The binder covers a surface of a Bacillus phage minor head protein made up of a helix, several strands and neighbouring loops. The sequence shown may be just one domain of that protein.

Target sequence: EVHRVQVPARMESAEKASKHANLEKVWNSTLDLKTRAGHRKLDGKTAKNGLFVSIYGGVGPAPGHMNNAKDDINCRCTISFKVNGKMPDTRRARKGGSGAGEVIPYQTYEEWYKTIENK

The starting design is a 65-residue minibinder with three helices: SPEEVNAILVKMIEAMIEKRLKEGGSSKAKKRLAKEIKDFLRKNFDYLSDEDFNYYQLVKLLLTQ

Predicted starting complex, target first:
């Protein structure tokens, strides 16, 4: 049914999965050149006691919810997850930092940025 | 609309997952479903929200544990 395939059903499925796997909430930055520097550094970090801390002074449970304008205004970062210490094998990025979307092997923002610099 | 396309894609992948889980939960069946999810995400990534894309990446990873 429609209700079971919506957000509540997903949260219940993730909760059931946590009984059998170690699940960690992870900051997932947008891989493009517009992502603010402090959030680039958060990419790939796990929440501590359910919270992220930014160099801008924000503290909160998720991107966009840092209770701090410098973090939250126009933030396009999202949540991803580690399962038993492993990230998903791929993620989305903007080709060359500003181009069309693409799917790439997982790497952090800092690792990805090195691949698109002029080197 | 982008929201309508996303909703259609979510309905499609949820129906696929439901169908496969009804067919069985063996390790081999779960690996096949994970590959189907991977292929679906690669084909449709540009039309999915970041939240939905990330969610089905999680589902895929859980199936292979």
């Amino acid at each position: 049914e429609v209700h079971r395939v919506q957000v509540p059903a997903r949260m219940e499925s993730a909760e059931k999965a946590s009984k059998h796997a170690n699940l960690e909430k992870v900051w997932n930055s947008t891989l493009d050149l517009k992502t603010r520097a402090g959030h680039r550094k958060l990419d790939g970090k796990t929440a501590k006691n359910g919270l992220f801390v930014s160099i801008y002074g924000g503290v909160g449970p998720a991107p966009g919810h840092m209770n701090n304008a410098k973090d939250d205004i126009n933030c396009r970062c999202t949540i991803s997850f580690k399962v038993n210490g492993k990230m998903p094998d791929t993620r989305r990025a903007r080709k060359g930092g500003s181009g069309a979307g693409e799917v790439i092997p997982y790497q952090t923002y800092e690792e990805w940025y090195k691949t698109i610099e002029n080197k | 609309s982008p929201e309508e396309v996303n909703a259609i894609l979510v309905k499609m992948i949820e129906a696929m997952i439901e169908k496969r889980l009804k067919e069985g939960g063996s390790s081999k069946a779960k690996k096949r479903l994970a590959k189907e999810i991977k292929d679906f995400l690669r084909k449709n990534f540009d039309y999915l929200s970041d939240e939905d894309f990330n969610y089905y990446q999680l589902v895929k990873l859980l199936l292979t544990q």

Every structure and every change in binding here is computed, not measured. Each candidate carries substitutions in the binder and is compared with the incumbent, the best design so far.

## Candidate 1

Is predicted binding better after Phe53→Arg, or not? Not. It is far worse.

Phe53, in the binder's third helix, packs against target Arg91 and Arg92. With arginine there, the binder cannot be placed reliably. Losing the ring and bringing positive charge to two arginines may both hurt.

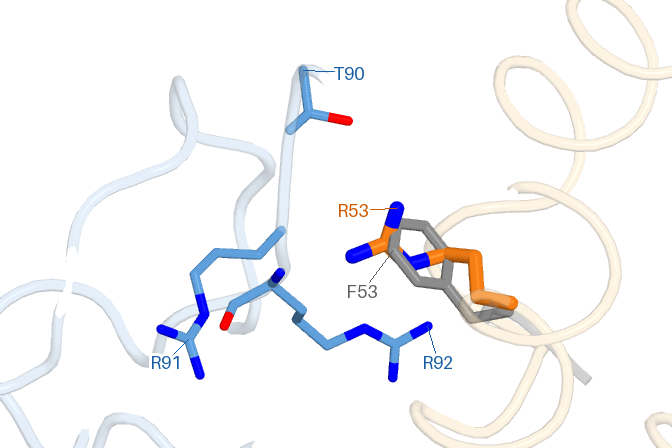
Phe53→Arg beside target Thr90, Arg91 and Arg92, with the old side chain gray, the new one orange and target residues blue. In every panel, a dashed line is a polar contact in that particular model; the text counts only contacts that most of the models share.

## Candidate 2

Is modelled binding preserved, improved or reduced following Phe45→His + Asp50→Tyr + Phe53→Lys? Sharply reduced.

All three original residues touch target Arg92: Phe45, in the second helix, and Phe53 lie against it, while Asp50 forms a salt bridge. The candidate has no dependable binding arrangement. Disrupting this cluster is a plausible cause, though no single substitution can be blamed.

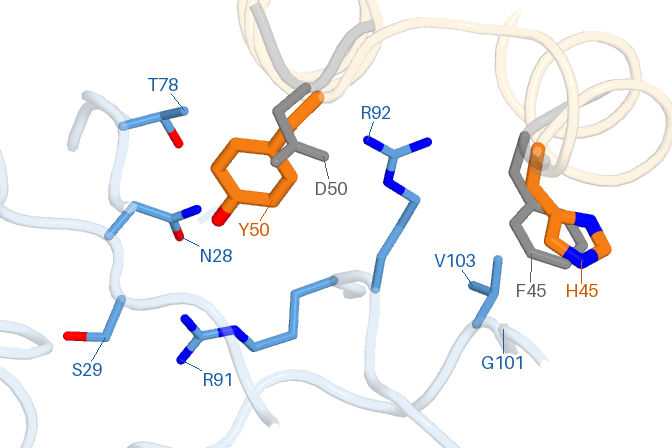
Asp50→Tyr and Phe45→His, laid onto the earlier pose, near target Thr78, Arg92, Gly101 and Val103.

## Candidate 3

Which word fits the predicted binding of Leu62→Gln: stronger or weaker? Weaker.

Leu62, late in the third helix, rests on target Ala17 and Val83. With glutamine, the binder's position becomes uncertain. A polar amide probably suits this nonpolar patch poorly.

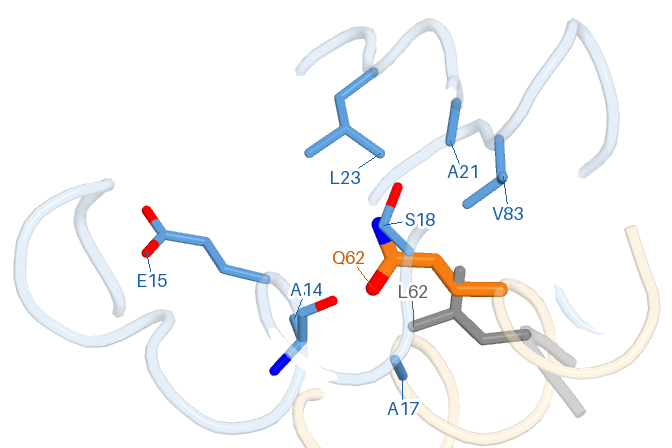
Leu62→Gln among target Ala14, Ala17, Ser18 and Val83.

## Candidate 4

Is Lys38→Ile predicted to improve on the incumbent? No, it is a step backward.

Lys38, in the second helix, only grazes target Asp89, yet the isoleucine version has no reliable placement. Lost charge attraction might contribute, but so faint a contact explains little.

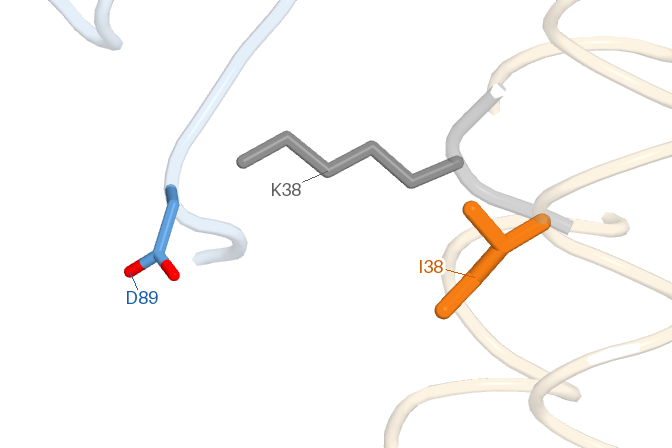
Lys38→Ile near target Asp89.

## Candidate 5

Does Asp52→Gln make computed binding better, or not? Better, yes.

Asp52, in the third helix, forms a salt bridge with target Arg10, whereas glutamine makes no lasting contact. Binder Phe45 also loses its backbone hydrogen bond to target Arg92. These losses do not explain the gain. Gln52 is carried forward in the new incumbent.

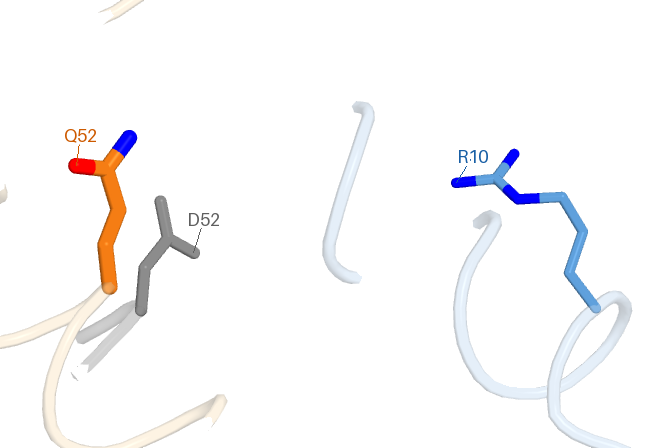
Asp52→Gln near target Arg10.

## Candidate 6

Does Pro2→Ala preserve, improve or reduce predicted binding? It preserves it.

Neither residue, at the start of the first helix, engages the target, which fits the lack of effect. The incumbent stays.

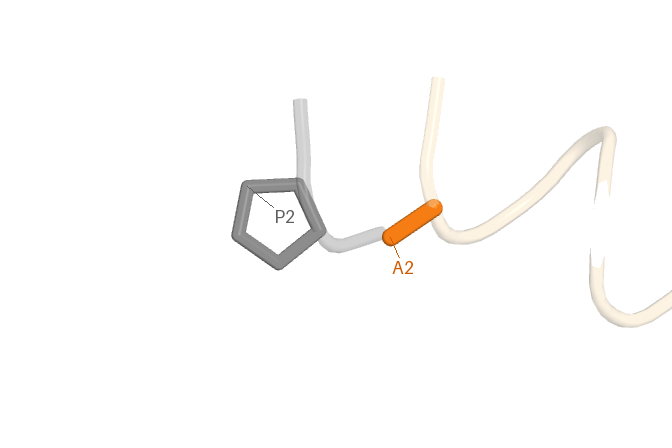
Pro2→Ala, with no target residue close enough to be drawn.

## Candidate 7

Is Glu14→Asp expected to bind more strongly or more weakly? Neither; about equally.

Glu14, in the first helix, forms a salt bridge with target Arg10. The shorter aspartate keeps both the charge and the bridge, so either length apparently serves. Glu14 remains.

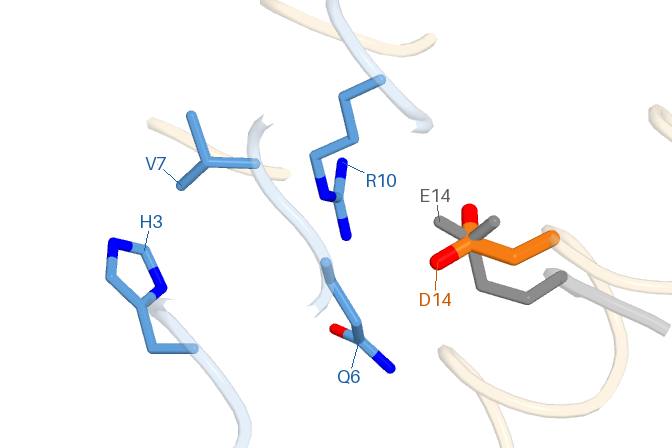
Glu14→Asp near target His3, Gln6, Val7 and Arg10.

## Candidate 8

Is Leu21→Met + Leu58→Ala + Leu63→Ala a predicted improvement on the incumbent? No, it falls behind.

Binder position 21 loses a faint touch on target Ser13, position 58 still meets target Phe81, and position 63 stays unengaged. The binder shifts, gaining contacts with target Thr78, Ser80 and Arg92, while its Leu61 leaves target Met87. Trimming two leucines may remove nonpolar bulk that steadies the third helix.

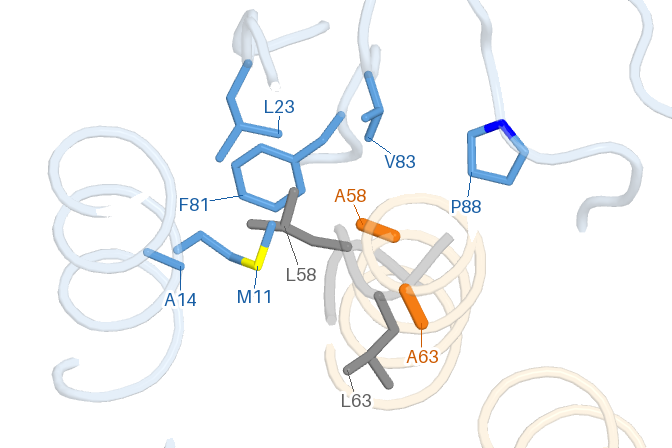
Leu58→Ala and Leu63→Ala near target Met11, Ala14, Leu23 and Phe81.

## Candidate 9

Is modelled binding better with Leu61→Val, or not? Not. It is much worse.

From the third helix, Leu61 reaches target Val83, Lys86, Met87 and Pro88. Valine reaches only Val83, and binder Gln57 and Leu62 lose their packing on target Pro88 and Val83, respectively. The shorter side chain seems unable to fill this hollow.

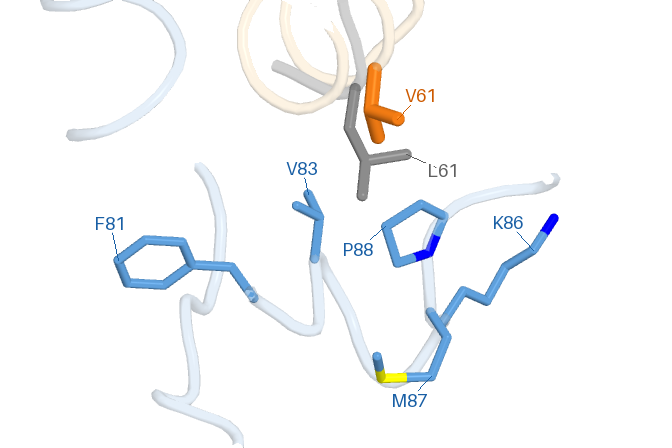
Leu61→Val beside target Val83, Lys86, Met87 and Pro88.

## Candidate 10

Is predicted binding preserved, improved or reduced by Glu14→Trp + Phe45→Tyr + Leu61→Asp? Reduced.

Trp14 gives up the salt bridge to target Arg10. Asp61 keeps only target Val83 and puts negative charge near target Asp89. Tyr45 retains the packing on target Gly101, Glu102 and Val103, adding contact with Arg92 and a hydrogen bond to the Gly101 backbone. Those gains may soften the losses, since the drop is smaller than with Leu61→Val alone.

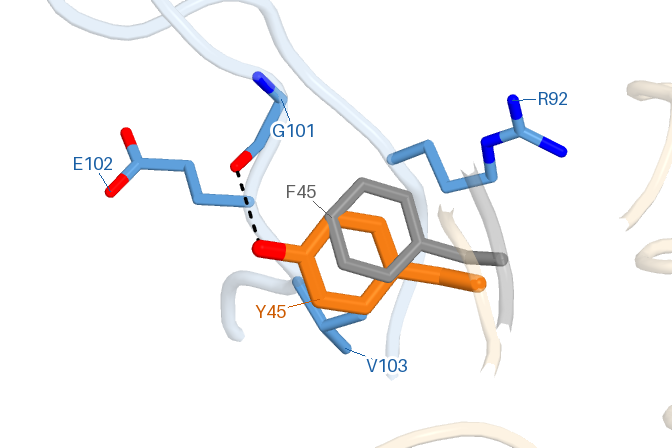
Phe45→Tyr against target Arg92, Gly101, Glu102 and Val103.

## Candidate 11

Stronger or weaker: what is predicted for Ile17→Val + Lys60→Arg + Leu63→Phe? Stronger.

Leu63 has no steady partner, but Phe63 lies against Ser13, Ala14 and Ala17 of the target helix. Val17 settles onto target Met11, which isoleucine only brushes, and Arg60 keeps the salt bridge to target Asp89. Binder Glu14 and Glu18 also meet Met11, and Glu18 hydrogen-bonds to Ser13. Broader coverage of this region probably helps, though the credit cannot be divided. All three substitutions enter the incumbent.

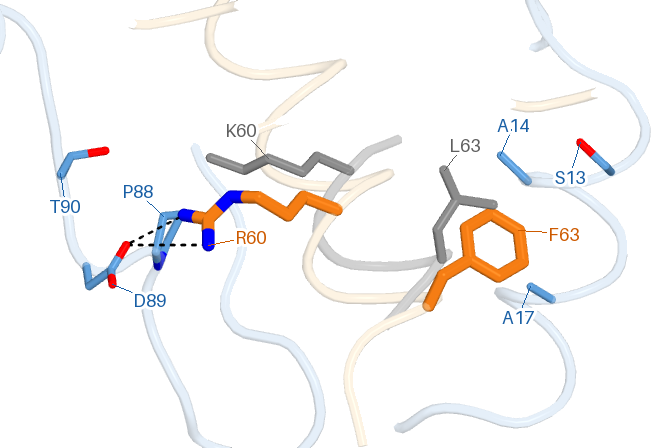
Lys60→Arg and Leu63→Phe near target Ser13, Ala14, Ala17 and Asp89.

## Candidate 12

Is Glu14→Ala + Leu48→Glu + Gln52→Tyr expected to beat the incumbent? No, it is a large step backward.

Ala14 loses contact with target Met11. Glu48, in a binder loop, keeps the backbone hydrogen bond to target Arg92, and position 52 stays unengaged. The binder moves, its Tyr55 reaching target Phe81 while its Val17 and Glu18 leave the Met11 and Ser13 region. The first helix's lost grip is a likely cost.

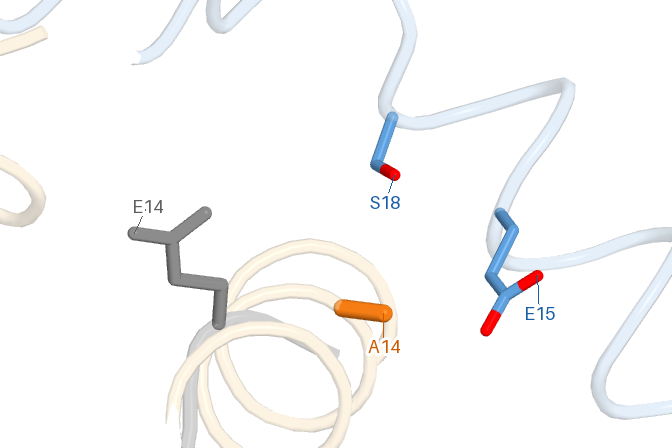
Glu14→Ala near target Glu15 and Ser18, with the old binder laid onto the new pose.

## Candidate 13

Is computed binding better after Gln52→Ala + Phe53→Tyr + Leu61→Met, or not? Not. It is far worse.

Ala52 just skims target Arg10, and Met61 keeps leucine's partners while adding target Lys86. Tyr53 holds target Arg92 but loses Arg91 and Val103. Packing on Arg92 is gained by binder Phe45 and lost by Asp50. The added hydroxyl may fit poorly, although it is not tested alone.

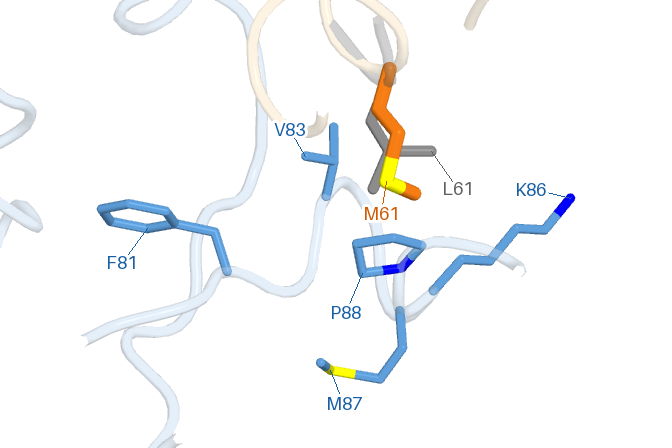
Leu61→Met beside target Val83, Lys86, Met87 and Pro88.

## Candidate 14

Following Leu48→Ile + Gln57→Arg + Leu62→Ala, is modelled binding preserved, improved or reduced? Greatly reduced.

In the incumbent, Leu48's backbone bonds to target Arg92, Gln57 rests on target Pro88 and hydrogen-bonds to Thr90, and Leu62 covers target Ala14, Ala17 and Ser18. No trustworthy complex emerges for the candidate. Arginine may not reproduce glutamine's bonds, and alanine offers little packing surface.

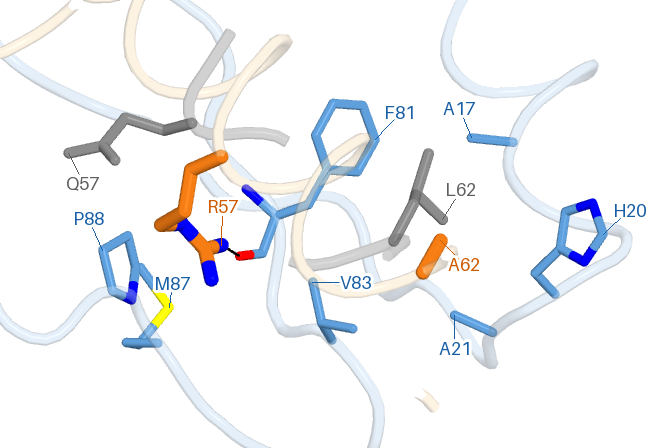
Leu62→Ala and Gln57→Arg near target Ala17, Phe81, Val83 and Pro88.

## Candidate 15

Is the predicted binding of Phe45→Val + Leu58→Met + Arg60→Glu stronger or weaker? Stronger.

Val45 keeps target Gly101, Glu102 and Val103, and adds packing and a backbone hydrogen bond with Arg92. Met58 extends from target Phe81 to Leu23. Glu60 trades the salt bridge with target Asp89 for a like-charge encounter.

Elsewhere, binder Arg42, Asp46 and Val59 gain target Val103, Gly101 and Met11, respectively, while binder Ser49 loses its bond to Arg92 and Tyr55 leaves target Pro8. The smaller valine may let the second helix sit closer, outweighing the repulsion. All three substitutions are carried forward.

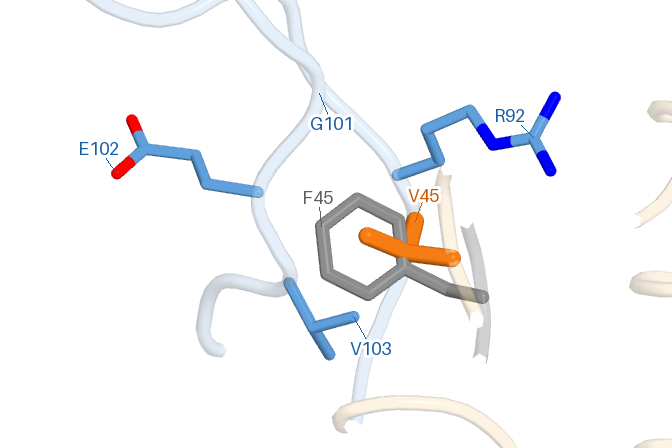
Phe45→Val against target Arg92, Gly101, Glu102 and Val103.

## Candidate 16

Does Met58→Leu improve on the incumbent in the prediction? No, they are roughly equal.

Leucine keeps target Phe81 but not Leu23, and binder Asn54 and Leu62 lose their packing on target Ser80 and Val83. Methionine's extra reach therefore seems to contribute little to the preceding gain. Met58 stays.

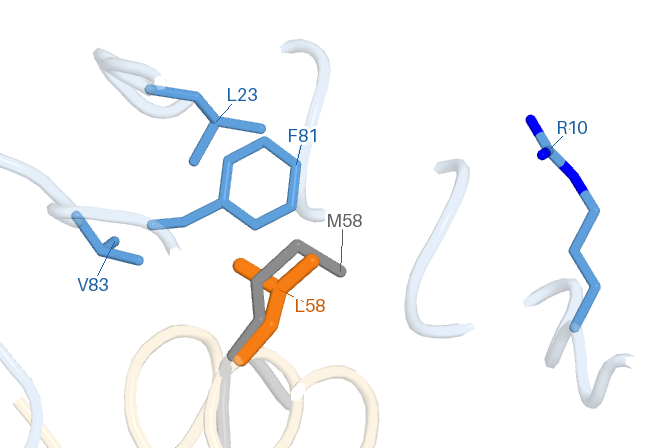
Met58→Leu near target Leu23, Phe81 and Val83.

## Candidate 17

Is predicted binding better with Leu48→Tyr, or not? Not better; essentially unchanged.

Both versions of this loop residue hydrogen-bond to target Arg92 through the backbone, which probably explains why the side chain matters little here. Leu48 remains.

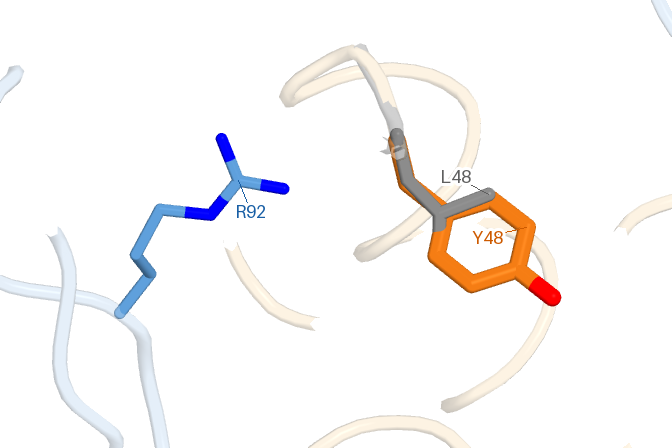
Leu48→Tyr near target Arg92.

## Candidate 18

Does Asp50→Asn + Met58→Arg + Phe63→Tyr preserve, improve or reduce computed binding? It reduces it severely.

Asn50 replaces the salt bridge to target Arg92 with a neutral hydrogen bond. Arg58 brings charge to target Phe81 and loses Leu23, while Tyr63 leaves the target helix. Binder Val17 and Glu18 let go of target Met11, although Tyr55 packs there and Glu18 pairs with target Arg10. Any of the three substitutions could contribute.

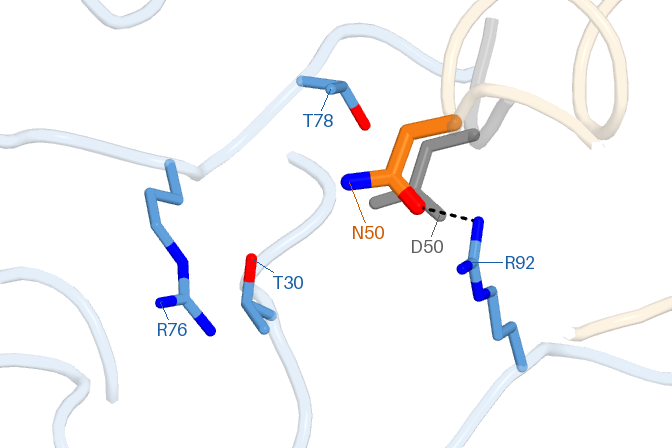
Asp50→Asn near target Thr30, Arg76, Thr78 and Arg92.

## Candidate 19

Is Tyr56→Trp + Phe63→Tyr + Gln65→Glu modelled as a stronger or a weaker binder? Much weaker.

Trp56 packs on target Met11, which tyrosine only grazes, but binder Tyr55 and Val59 lose their hold there. Tyr63 scarcely meets target Ser13, Ala14 and Ala17, and binder Leu62 leaves Ala14. Terminal Glu65 loosens the contact with target Lys86. Tyr63 withdraws in both candidates carrying it, hinting that its hydroxyl is unwelcome.

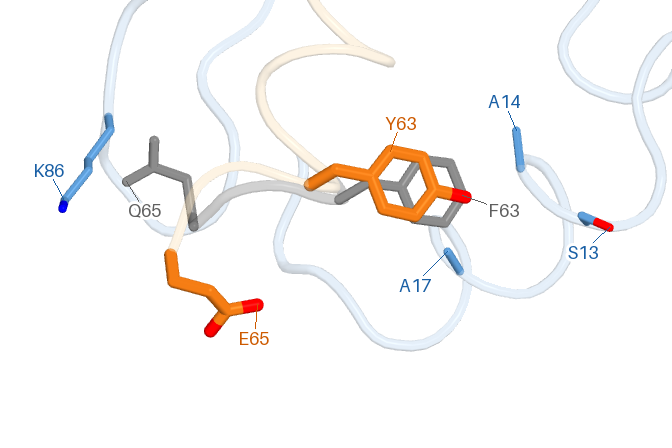
Phe63→Tyr and Gln65→Glu near target Ser13, Ala14, Ala17 and Lys86.

## What the target wants

Candidate 15 is the best design overall, with a confidently modelled interface and far better predicted binding than the start. Its net substitutions are Ile17→Val + Phe45→Val + Asp52→Gln + Leu58→Met + Lys60→Glu + Leu63→Phe.

Final sequence: SPEEVNAILVKMIEAMVEKRLKEGGSSKAKKRLAKEIKDFLRKNVDYLSDEQFNYYQMVELLFTQ

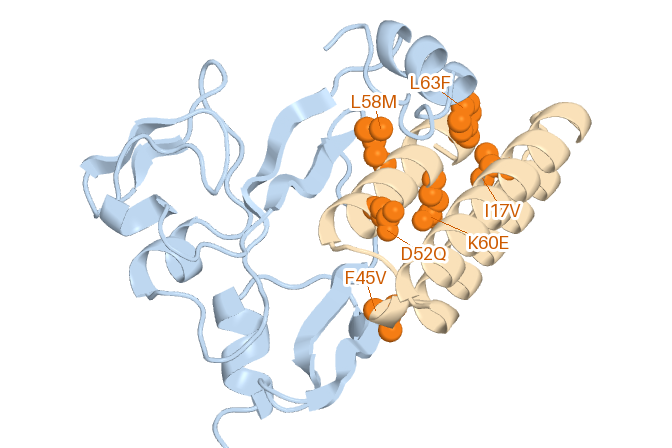
The final complex, with the target pale blue, the binder pale orange and side chains that differ from the start as orange spheres.

The predictions favor nonpolar side chains along the binder's third helix: Phe53 against target Arg91 and Val103, methionine or leucine at 58 on target Phe81, Leu61 on target Val83 and Pro88, and Leu62 and Phe63 on the target helix. The best design also sets Val17 on target Met11 and Val45 along target Gly101 to Val103, though these two, like Phe63, arrive only in combinations.

Its polar anchors are Asp50 paired with target Arg92, Asn54 bonded to target Thr78 and Ile79, and Gln57 bonded to target Thr90, none of them tested alone. Neutral glutamine is preferred to aspartate at binder position 52, and a salt bridge from position 60 appears dispensable.

The predictions argue most directly against arginine at binder position 53, valine at 61, glutamine at 62 and isoleucine at 38. With less certainty, they also discourage tyrosine in place of either Phe53 or Phe63.